The target is an F-box domain-containing protein from Brassicaceae.

Target sequence: MITRQALVEALVKLPLLEELELSQCSLAEESLKVVCQSCPNLKTLKLNKFGHRADLGIVSDVVALAISETMRGLVHLQLVGNYLTNSGLNAILDNCPNLEHLDLRRCFNLNLVGDLEKRCLERIKYLRRPNDSTLDYPFHATIVAMDS

Starting antibody Fv, numbered sequentially along its heavy (HC) and light (LC) chains: VH: DVQLQESGPSLVKPSQTLSLTCSVTGDSITDNNWSWIRKFPGNRLEYMGYVSYEGKTGYNPSLKSRISITRDTSKNQYYLDLNSVTTEDTATYYCANLDLDYWGQGTLVTVSA VL: DIVLTQSPATLSVTPGNSVSLSCRASQSLLEDLHWYQQKSHESPRLLIKYINQLQSGIPSRFSGSGSGTDFTLSINSVETEDFGMYFCQQDSSSPKTFGGGTKLEIK

Predicted structure:
Amino acid sequence: MITRQALVEALVKLPLLEELELSQCSLAEESLKVVCQSCPNLKTLKLNKFGHRADLGIVSDVVALAISETMRGLVHLQLVGNYLTNSGLNAILDNCPNLEHLDLRRCFNLNLVGDLEKRCLERIKYLRRPNDSTLDYPFHATIVAMDS
Amino acid sequence: DVQLQESGPSLVKPSQTLSLTCSVTGDSITDNNWSWIRKFPGNRLEYMGYVSYEGKTGYNPSLKSRISITRDTSKNQYYLDLNSVTTEDTATYYCANLDLDYWGQGTLVTVSA
Amino acid sequence: DIVLTQSPATLSVTPGNSVSLSCRASQSLLEDLHWYQQKSHESPRLLIKYINQLQSGIPSRFSGSGSGTDFTLSINSVETEDFGMYFCQQDSSSPKTFGGGTKLEIK
Repeated sequence: MITRQALVEALVKLPLLEELELSQCSLAEESLKVVCQSCPNLKTLKLNKFGHRADLGIVSDVVALAISETMRGLVHLQLVGNYLTNSGLNAILDNCPNLEHLDLRRCFNLNLVGDLEKRCLERIKYLRRPNDSTLDYPFHATIVAMDS
Repeated sequence: DVQLQESGPSLVKPSQTLSLTCSVTGDSITDNNWSWIRKFPGNRLEYMGYVSYEGKTGYNPSLKSRISITRDTSKNQYYLDLNSVTTEDTATYYCANLDLDYWGQGTLVTVSA
Repeated sequence: DIVLTQSPATLSVTPGNSVSLSCRASQSLLEDLHWYQQKSHESPRLLIKYINQLQSGIPSRFSGSGSGTDFTLSINSVETEDFGMYFCQQDSSSPKTFGGGTKLEIK
């Protein structure tokens, strides 16, 4: 069993990663921030956890801002169950110009309407919205790290 | 990896405050969201409430005036206070994360004169 | 509050036989229905998330199905270690609620 500390320590030594998936891995947001800051060359990022409708009101843009500050080459982003707000999503859209695939399922702090919705539809080829079904996505613990 | 341990008195008198502690190891309490759940005699489970990593709380409306969930980040603990208890509050009390996939072992609290 | 009604309350089964446990919700849950097992003197154990997502370490004889308001936990070829309480749980609407449970016992 790999510890959460050991996982973070391994990932920060891999700055050339182009693909990373961390699903149901129980990392705290501050640890995810450190991982995001350590891997600026990512083209594909999947950070998935549960998002519960009963938990409305818990918000955090920590991961979204880390992505926006570091991952300018990002093409595929999956953030199932993230607590980001419209502000965090706007930051990602502002700073990730190559983004084509965006999965925001169970991101229940987003209100994807108006100008933000138009931004997404104009920029994103494959968009999944907060209330879209997740029955086709298995929520198993998954760690995938791939460089070129 | 993350472990939760409930502690506190096993016997509380009616009208007093039931106070429990959840000690968390293997994770910082500020990096997750934490819950209290109870199981009555007869196997009925009730979700009581949570405290978020920001310190925001949410309570089951059935308990709203009697419940308080707090935390002490320096001790890596969070707490349940339930005021004005009656014998109907006799239950096994569990701490857990918000997603309810990590549970403590539970502690039985009996409310009796 | 969303009420989850589990039936039957008690289910007696001979090991080797298969069973189905019912959970009915007072309103639609979409996919936000989960199943737990609790054996005597143990904490609840998560079996299935989101109707049919079998959790790591849970035997494949367990499966979940259903939609809307009607959900089923199935155990194919019950083993002696499976006896105990089973609860459904929803987090589609606040507060989170649990079903009344089904006790699975040896016949």

All structures and binding effects here are predictions from modelled interfaces, not measurements.

## Variant 1

HC L98, in CDR-H3, rests against target D55. Is HC L98F predicted to improve complementarity?

No, predicted binding worsens greatly. No reliable pose emerges, so contacts cannot explain the loss, though this starting interface may not accommodate the larger ring.

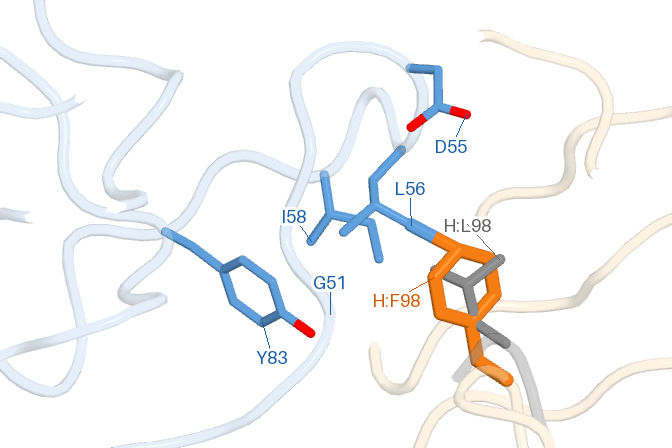
HC L98F near target D55, L56 and Y83, with the old side chain gray, the new one orange and target residues blue. Here and below, any dashes link polar atoms that lie close in one sampled model; some don't hold up in repeat predictions, and the text doesn't count them.

## Variant 2

LC D32, in CDR-L1, forms salt bridges with target R53 and R106. How should LC D32W rank against the running best, still the starting design?

Far below it in predicted binding. The complex cannot be modelled with confidence. A bulky, neutral indole probably substitutes poorly for a carboxylate between arginines.

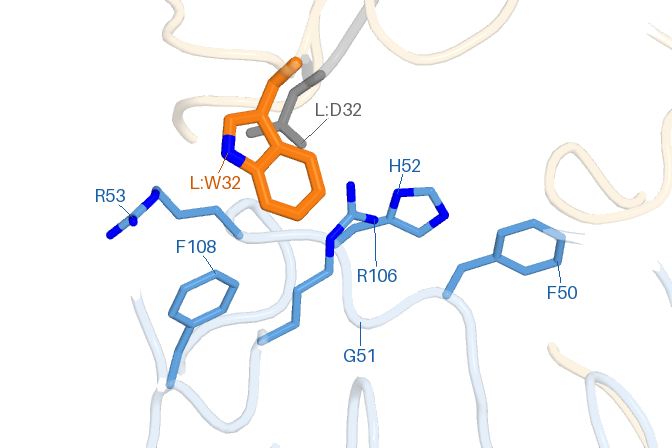
LC D32W near target F50, R53 and R106.

## Variant 3

LC L30, in CDR-L1, only grazes target R53. After LC L30Y, is the antibody expected to bind more or less avidly?

More avidly, the prediction suggests, and this becomes the running best. The tyrosine packs against R53, as LC D32 now does too, while LC S94 loosens from target A54. An aromatic face likely suits arginine's flat, charged tip.

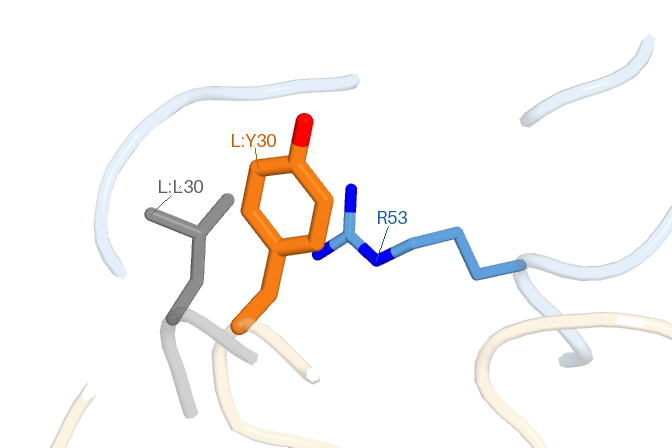
LC L30Y beside target R53.

## Variant 4

HC N32 has no stable contact, HC Y50 engages target L56 and I58, HC D99 hydrogen-bonds to target H52, and LC Y50 lies against target F50, R106 and F139. Do HC N32F, HC Y50V, HC D99G and LC Y50G together compromise predicted binding?

Yes, it falls below the running best. The pose shifts, HC V50 and HC G99 have no lasting partners, and the other new residues only brush the target. Lost aromatic packing and hydrogen bonds probably contribute, but their shares are unknown.

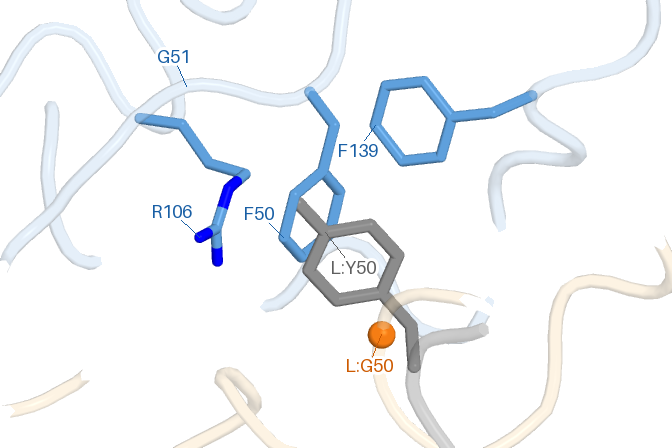
LC Y50G near target F50, R106 and F139.

## Variant 5

HC D27, in CDR-H1, forms a salt bridge with target R4. In which direction is HC D27E expected to shift affinity?

In neither; predicted affinity is about the same, and aspartate stays. Glutamate keeps the salt bridge, suggesting that charge matters more than length here.

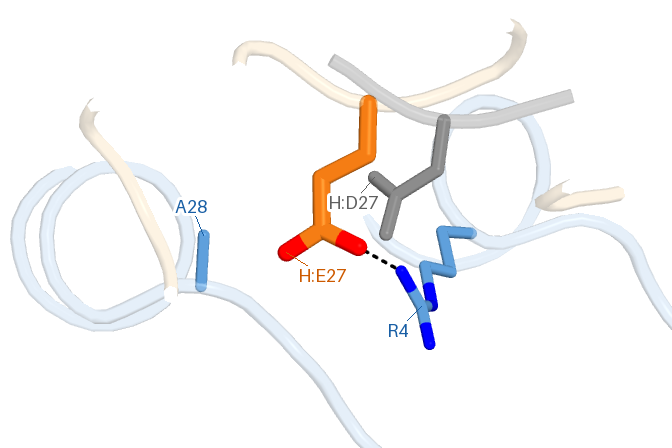
HC D27E near target R4 and A28.

## Variant 6

HC S52, in CDR-H2, sits against target I58, and LC K96, in CDR-L3, skims target H52. Do HC S52N and LC K96R improve modelled complementarity?

Yes, predicted binding improves, and both are carried forward. In a shifted pose, LC R96 packs against target A54 and pairs with D55, while HC N52 has no steady partner. Arginine's reach may help, but neither mutation is tested alone.

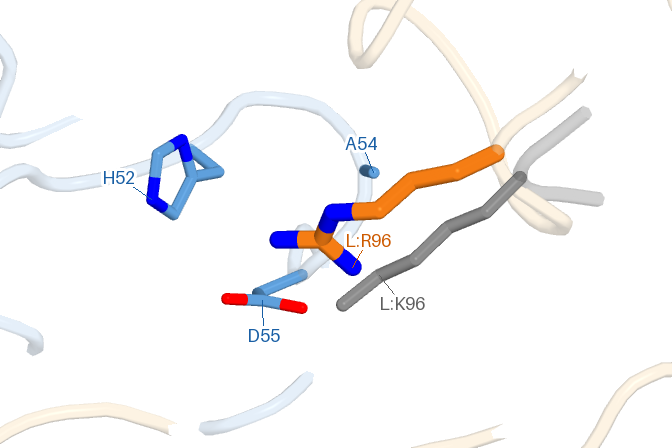
LC K96R near target H52, A54 and D55.

## Variant 7

HC N32 and HC L98 now lack stable contacts, HC D99 engages target F50 and H52, and LC S94 grazes target A54. Where should a variant with HC N32R, HC L98F, HC D99N and LC S94A rank?

Above the running best in predicted binding, so all four are kept. HC F98 packs against target H52 and L56, and HC N33 also meets L56. HC N99 retains the H52 hydrogen bond, LC A94 remains peripheral, and HC R32 sits near the like charge of target R4.

No mutation can take sole credit. HC L98F fared badly in variant 1, so its value probably depends on the surrounding residues and pose.

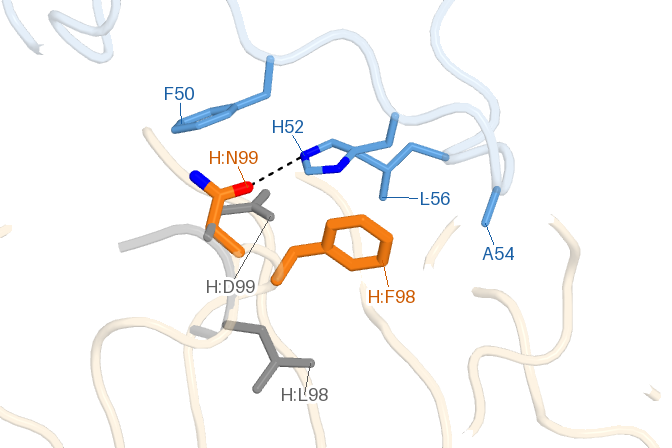
HC D99N and HC L98F near target F50, H52 and L56, with the old binder overlaid on the new pose.

## Variant 8

HC N99 touches target F50 and hydrogen-bonds to H52, while LC Y30 lies against target R53. After HC N99D and LC Y30G, is modelled binding more or less avid?

Far less avid, it seems, with no dependable pose. Earlier running bests carried HC D99, making the lost tyrosine ring the likelier cause, though this is not isolated.

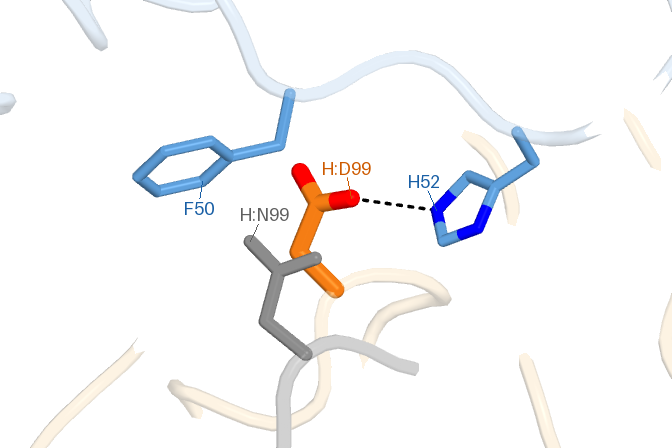
HC N99D near target F50 and H52.

## Variant 9

Framework residue LC K49 brushes target F50, and LC S93, in CDR-L3, brushes target A54. Do LC K49W and LC S93L compromise predicted binding?

No, the variant roughly matches the running best, which stays. The tryptophan packs against target F50 and F139, and the leucine remains marginal. LC E31 loses its hydrogen bond to the target T134 backbone, perhaps offsetting the added packing.

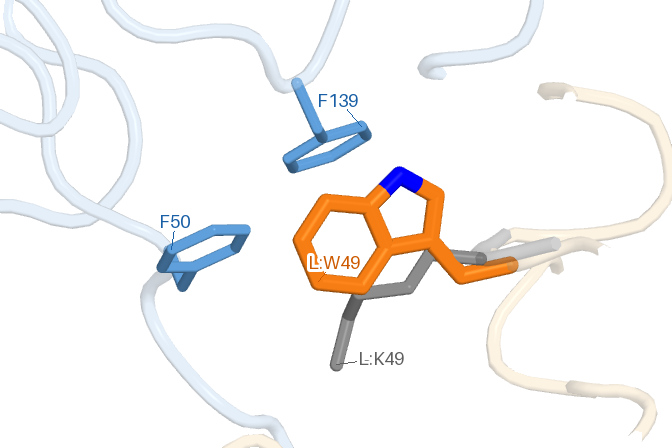
LC K49W near target F50 and F139.

## Variant 10

HC Y53, in CDR-H2, rests on target I58 and Y83, and HC F98 on target H52 and L56. Which way should HC Y53F and HC F98L move predicted affinity?

Sharply downward. HC F53 touches target E29 and Y83, while HC L98 only skims H52 and D55. HC N33, HC Y50 and HC N52 all lose interactions with target L56. New polar contacts from the LC apparently cannot make up for this loosened hydrophobic cluster.

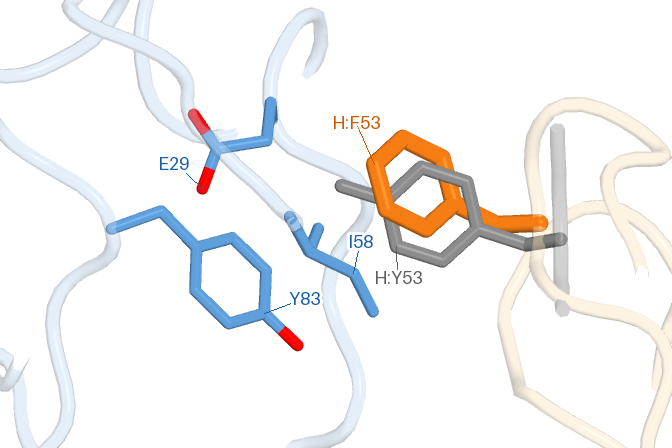
HC Y53F near target E29, I58 and Y83.

## Variant 11

HC Y50 contacts target L56, LC Y30 contacts R53, and LC Y50 contacts F50 and F139. LC Q53 hydrogen-bonds to the target backbone at Y137 and F139. Are HC Y50T, LC Y30E, LC Y50I and LC Q53V predicted to improve the fit?

No, computed binding is far worse, and no credible pose results. Removing the aromatic rings and the glutamine amide plausibly strips away packing and hydrogen bonds together, but individual effects cannot be separated.

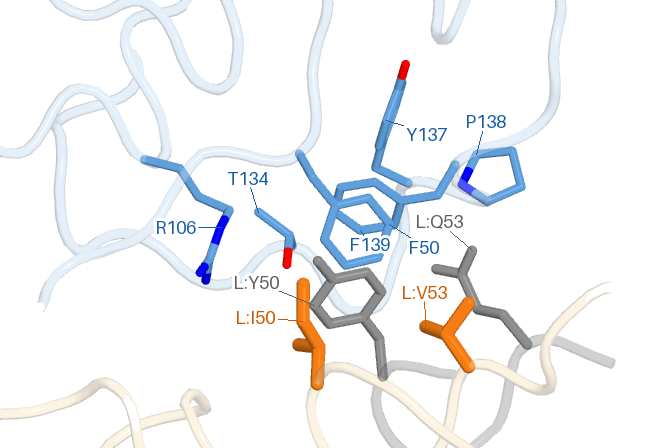
LC Y50I and LC Q53V near target F50, Y137, P138 and F139.

## Variant 12

HC Y53 lies against target I58 and Y83. How should HC Y53F alone rank against the running best?

Below it in predicted binding. The ring keeps I58 but trades Y83 for target E29, so the hydroxyl may help position it. The drop is smaller than in variant 10, implying that HC F98L added to that loss.

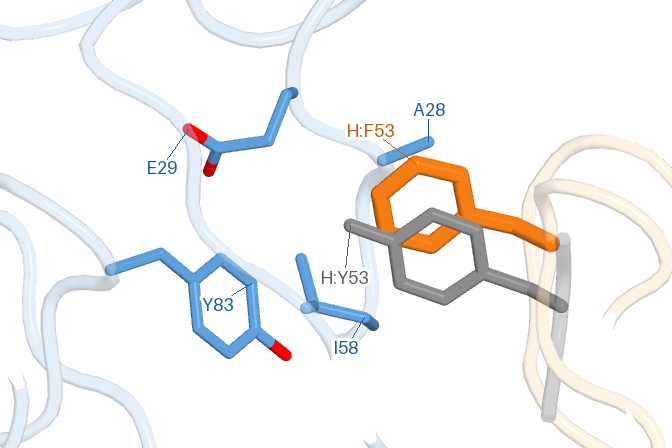
HC Y53F near target A28, E29, I58 and Y83.

## Variant 13

HC Y50 packs against target L56. LC E31, in CDR-L1, pairs with target R53, hydrogen-bonds to S133 and the T134 backbone, and touches L135. After HC Y50G and LC E31S, is binding expected to be more or less avid?

Much less avid, by prediction. The pose shifts, leaving the glycine and serine with glancing contacts, and HC D27 loses its salt bridge to target R4. Both side chains are probably too small to replace the originals, and either could drive the loss.

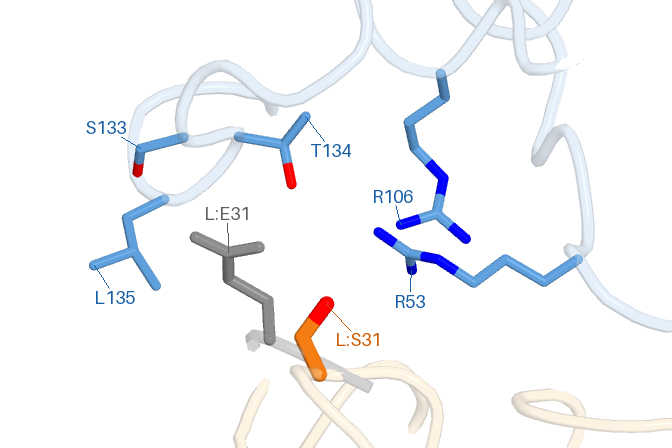
LC E31S near target R53, R106, S133, T134 and L135.

## Variant 14

HC F98 sits against target H52 and L56. Does HC F98R compromise predicted binding?

Yes, severely. No convincing pose is found, but a flexible, charged side chain is presumably a poor substitute for a ring beside the greasy L56.

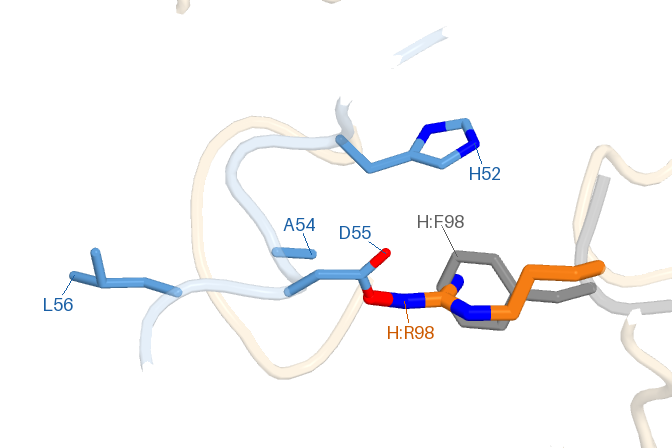
HC F98R near target H52, D55 and L56.

## Variant 15

HC N33 and HC N52 touch target L56, the latter also bonding to its backbone. HC F98 packs against target H52 and L56, and HC N99 engages F50 and H52. In which direction should HC N33H, HC N52F, HC F98R and HC N99D shift modelled affinity?

Steeply downward. HC R98 gains a salt bridge to target D55 and a hydrogen bond to Y83, HC F52 meets I58 and Y83, and HC D99 still bonds to H52. Yet none of the new residues holds L56, and HC Y50 lets go of it too. As variant 14 hinted, arginine seems unable to replace that packing.

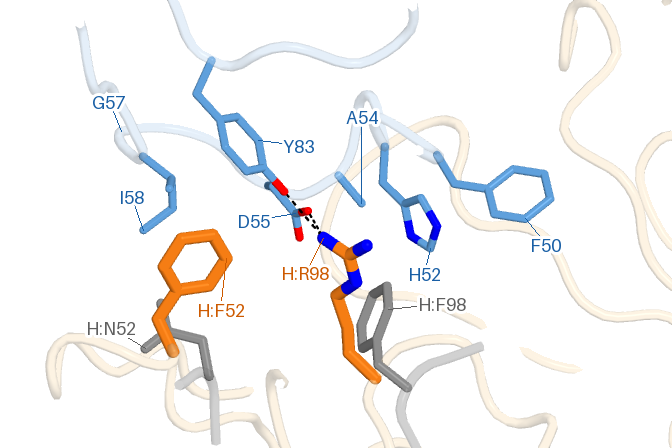
HC F98R and HC N52F near target H52, D55, I58 and Y83.

## Variant 16

HC D27 pairs with target R4, HC K56 grazes G57, LC Y30 rests on R53, and LC S92 skims R53 and A54. Do HC D27E, HC K56D, LC Y30K and LC S92V improve predicted complementarity?

No, predicted binding is much worse, with no trustworthy pose. HC D27E was neutral earlier. Replacing a ring with a positive charge beside target R53 is a plausible cause, though the other mutations may contribute.

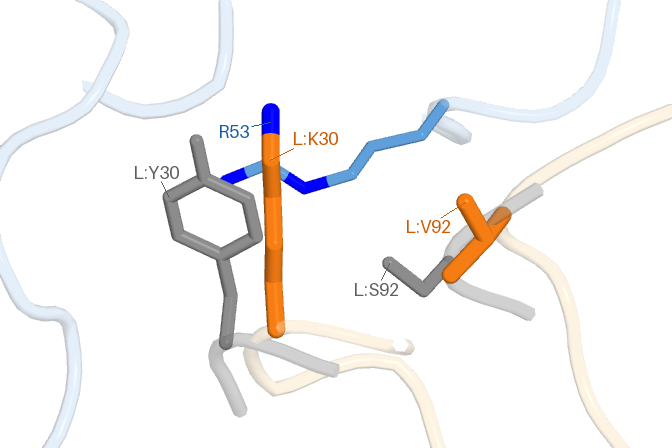
LC Y30K and LC S92V near target R53.

## The best design

Variant 7 is the overall best, carrying HC N32R, S52N, L98F and D99N with LC L30Y, S94A and K96R. Its predicted binding far exceeds that of the start, and its modelled interface is moderately confident.

Its sequence: VH: DVQLQESGPSLVKPSQTLSLTCSVTGDSITDRNWSWIRKFPGNRLEYMGYVNYEGKTGYNPSLKSRISITRDTSKNQYYLDLNSVTTEDTATYYCANFNLDYWGQGTLVTVSA VL: DIVLTQSPATLSVTPGNSVSLSCRASQSLYEDLHWYQQKSHESPRLLIKYINQLQSGIPSRFSGSGSGTDFTLSINSVETEDFGMYFCQQDSSAPRTFGGGTKLEIK

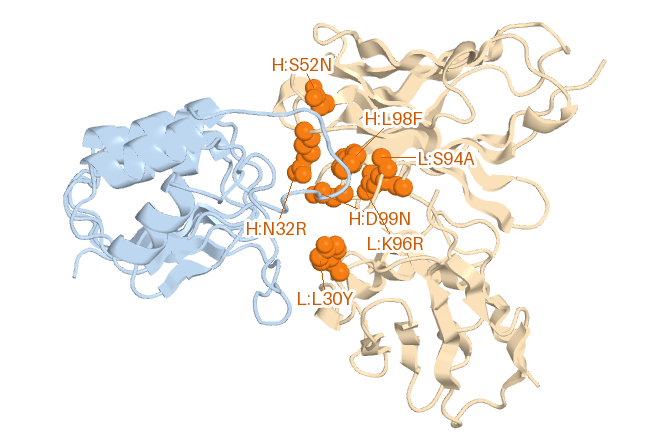
The final complex, with the target pale blue, the binder pale orange and side chains that differ from the start as orange spheres.

## What the target wants

The predictions favor close packing around the target loop from F50 to I58. HC F98 and HC Y50 supply rings against L56, supported by HC N33 and the backbone hydrogen bond from HC N52. HC Y53 is preferred to phenylalanine beside target I58 and Y83, and HC N99 offers a hydrogen bond to H52.

Around target R53 and R106, they favor the acids LC E31 and LC D32, with an aromatic at LC 30. LC Y50 covers target F50 and F139, LC Q53 bonds to the neighbouring backbone, and either acid at HC 27 suits target R4. Several of these preferences rest on combined mutations and are less certain.

The predictions argue against shrinking the contacting aromatics, removing the CDR-L1 acids or placing arginine at HC 98. Extra bulk at LC 49 and LC 93 brings no predicted gain, and phenylalanine at HC 98 is favored only once its surroundings have changed.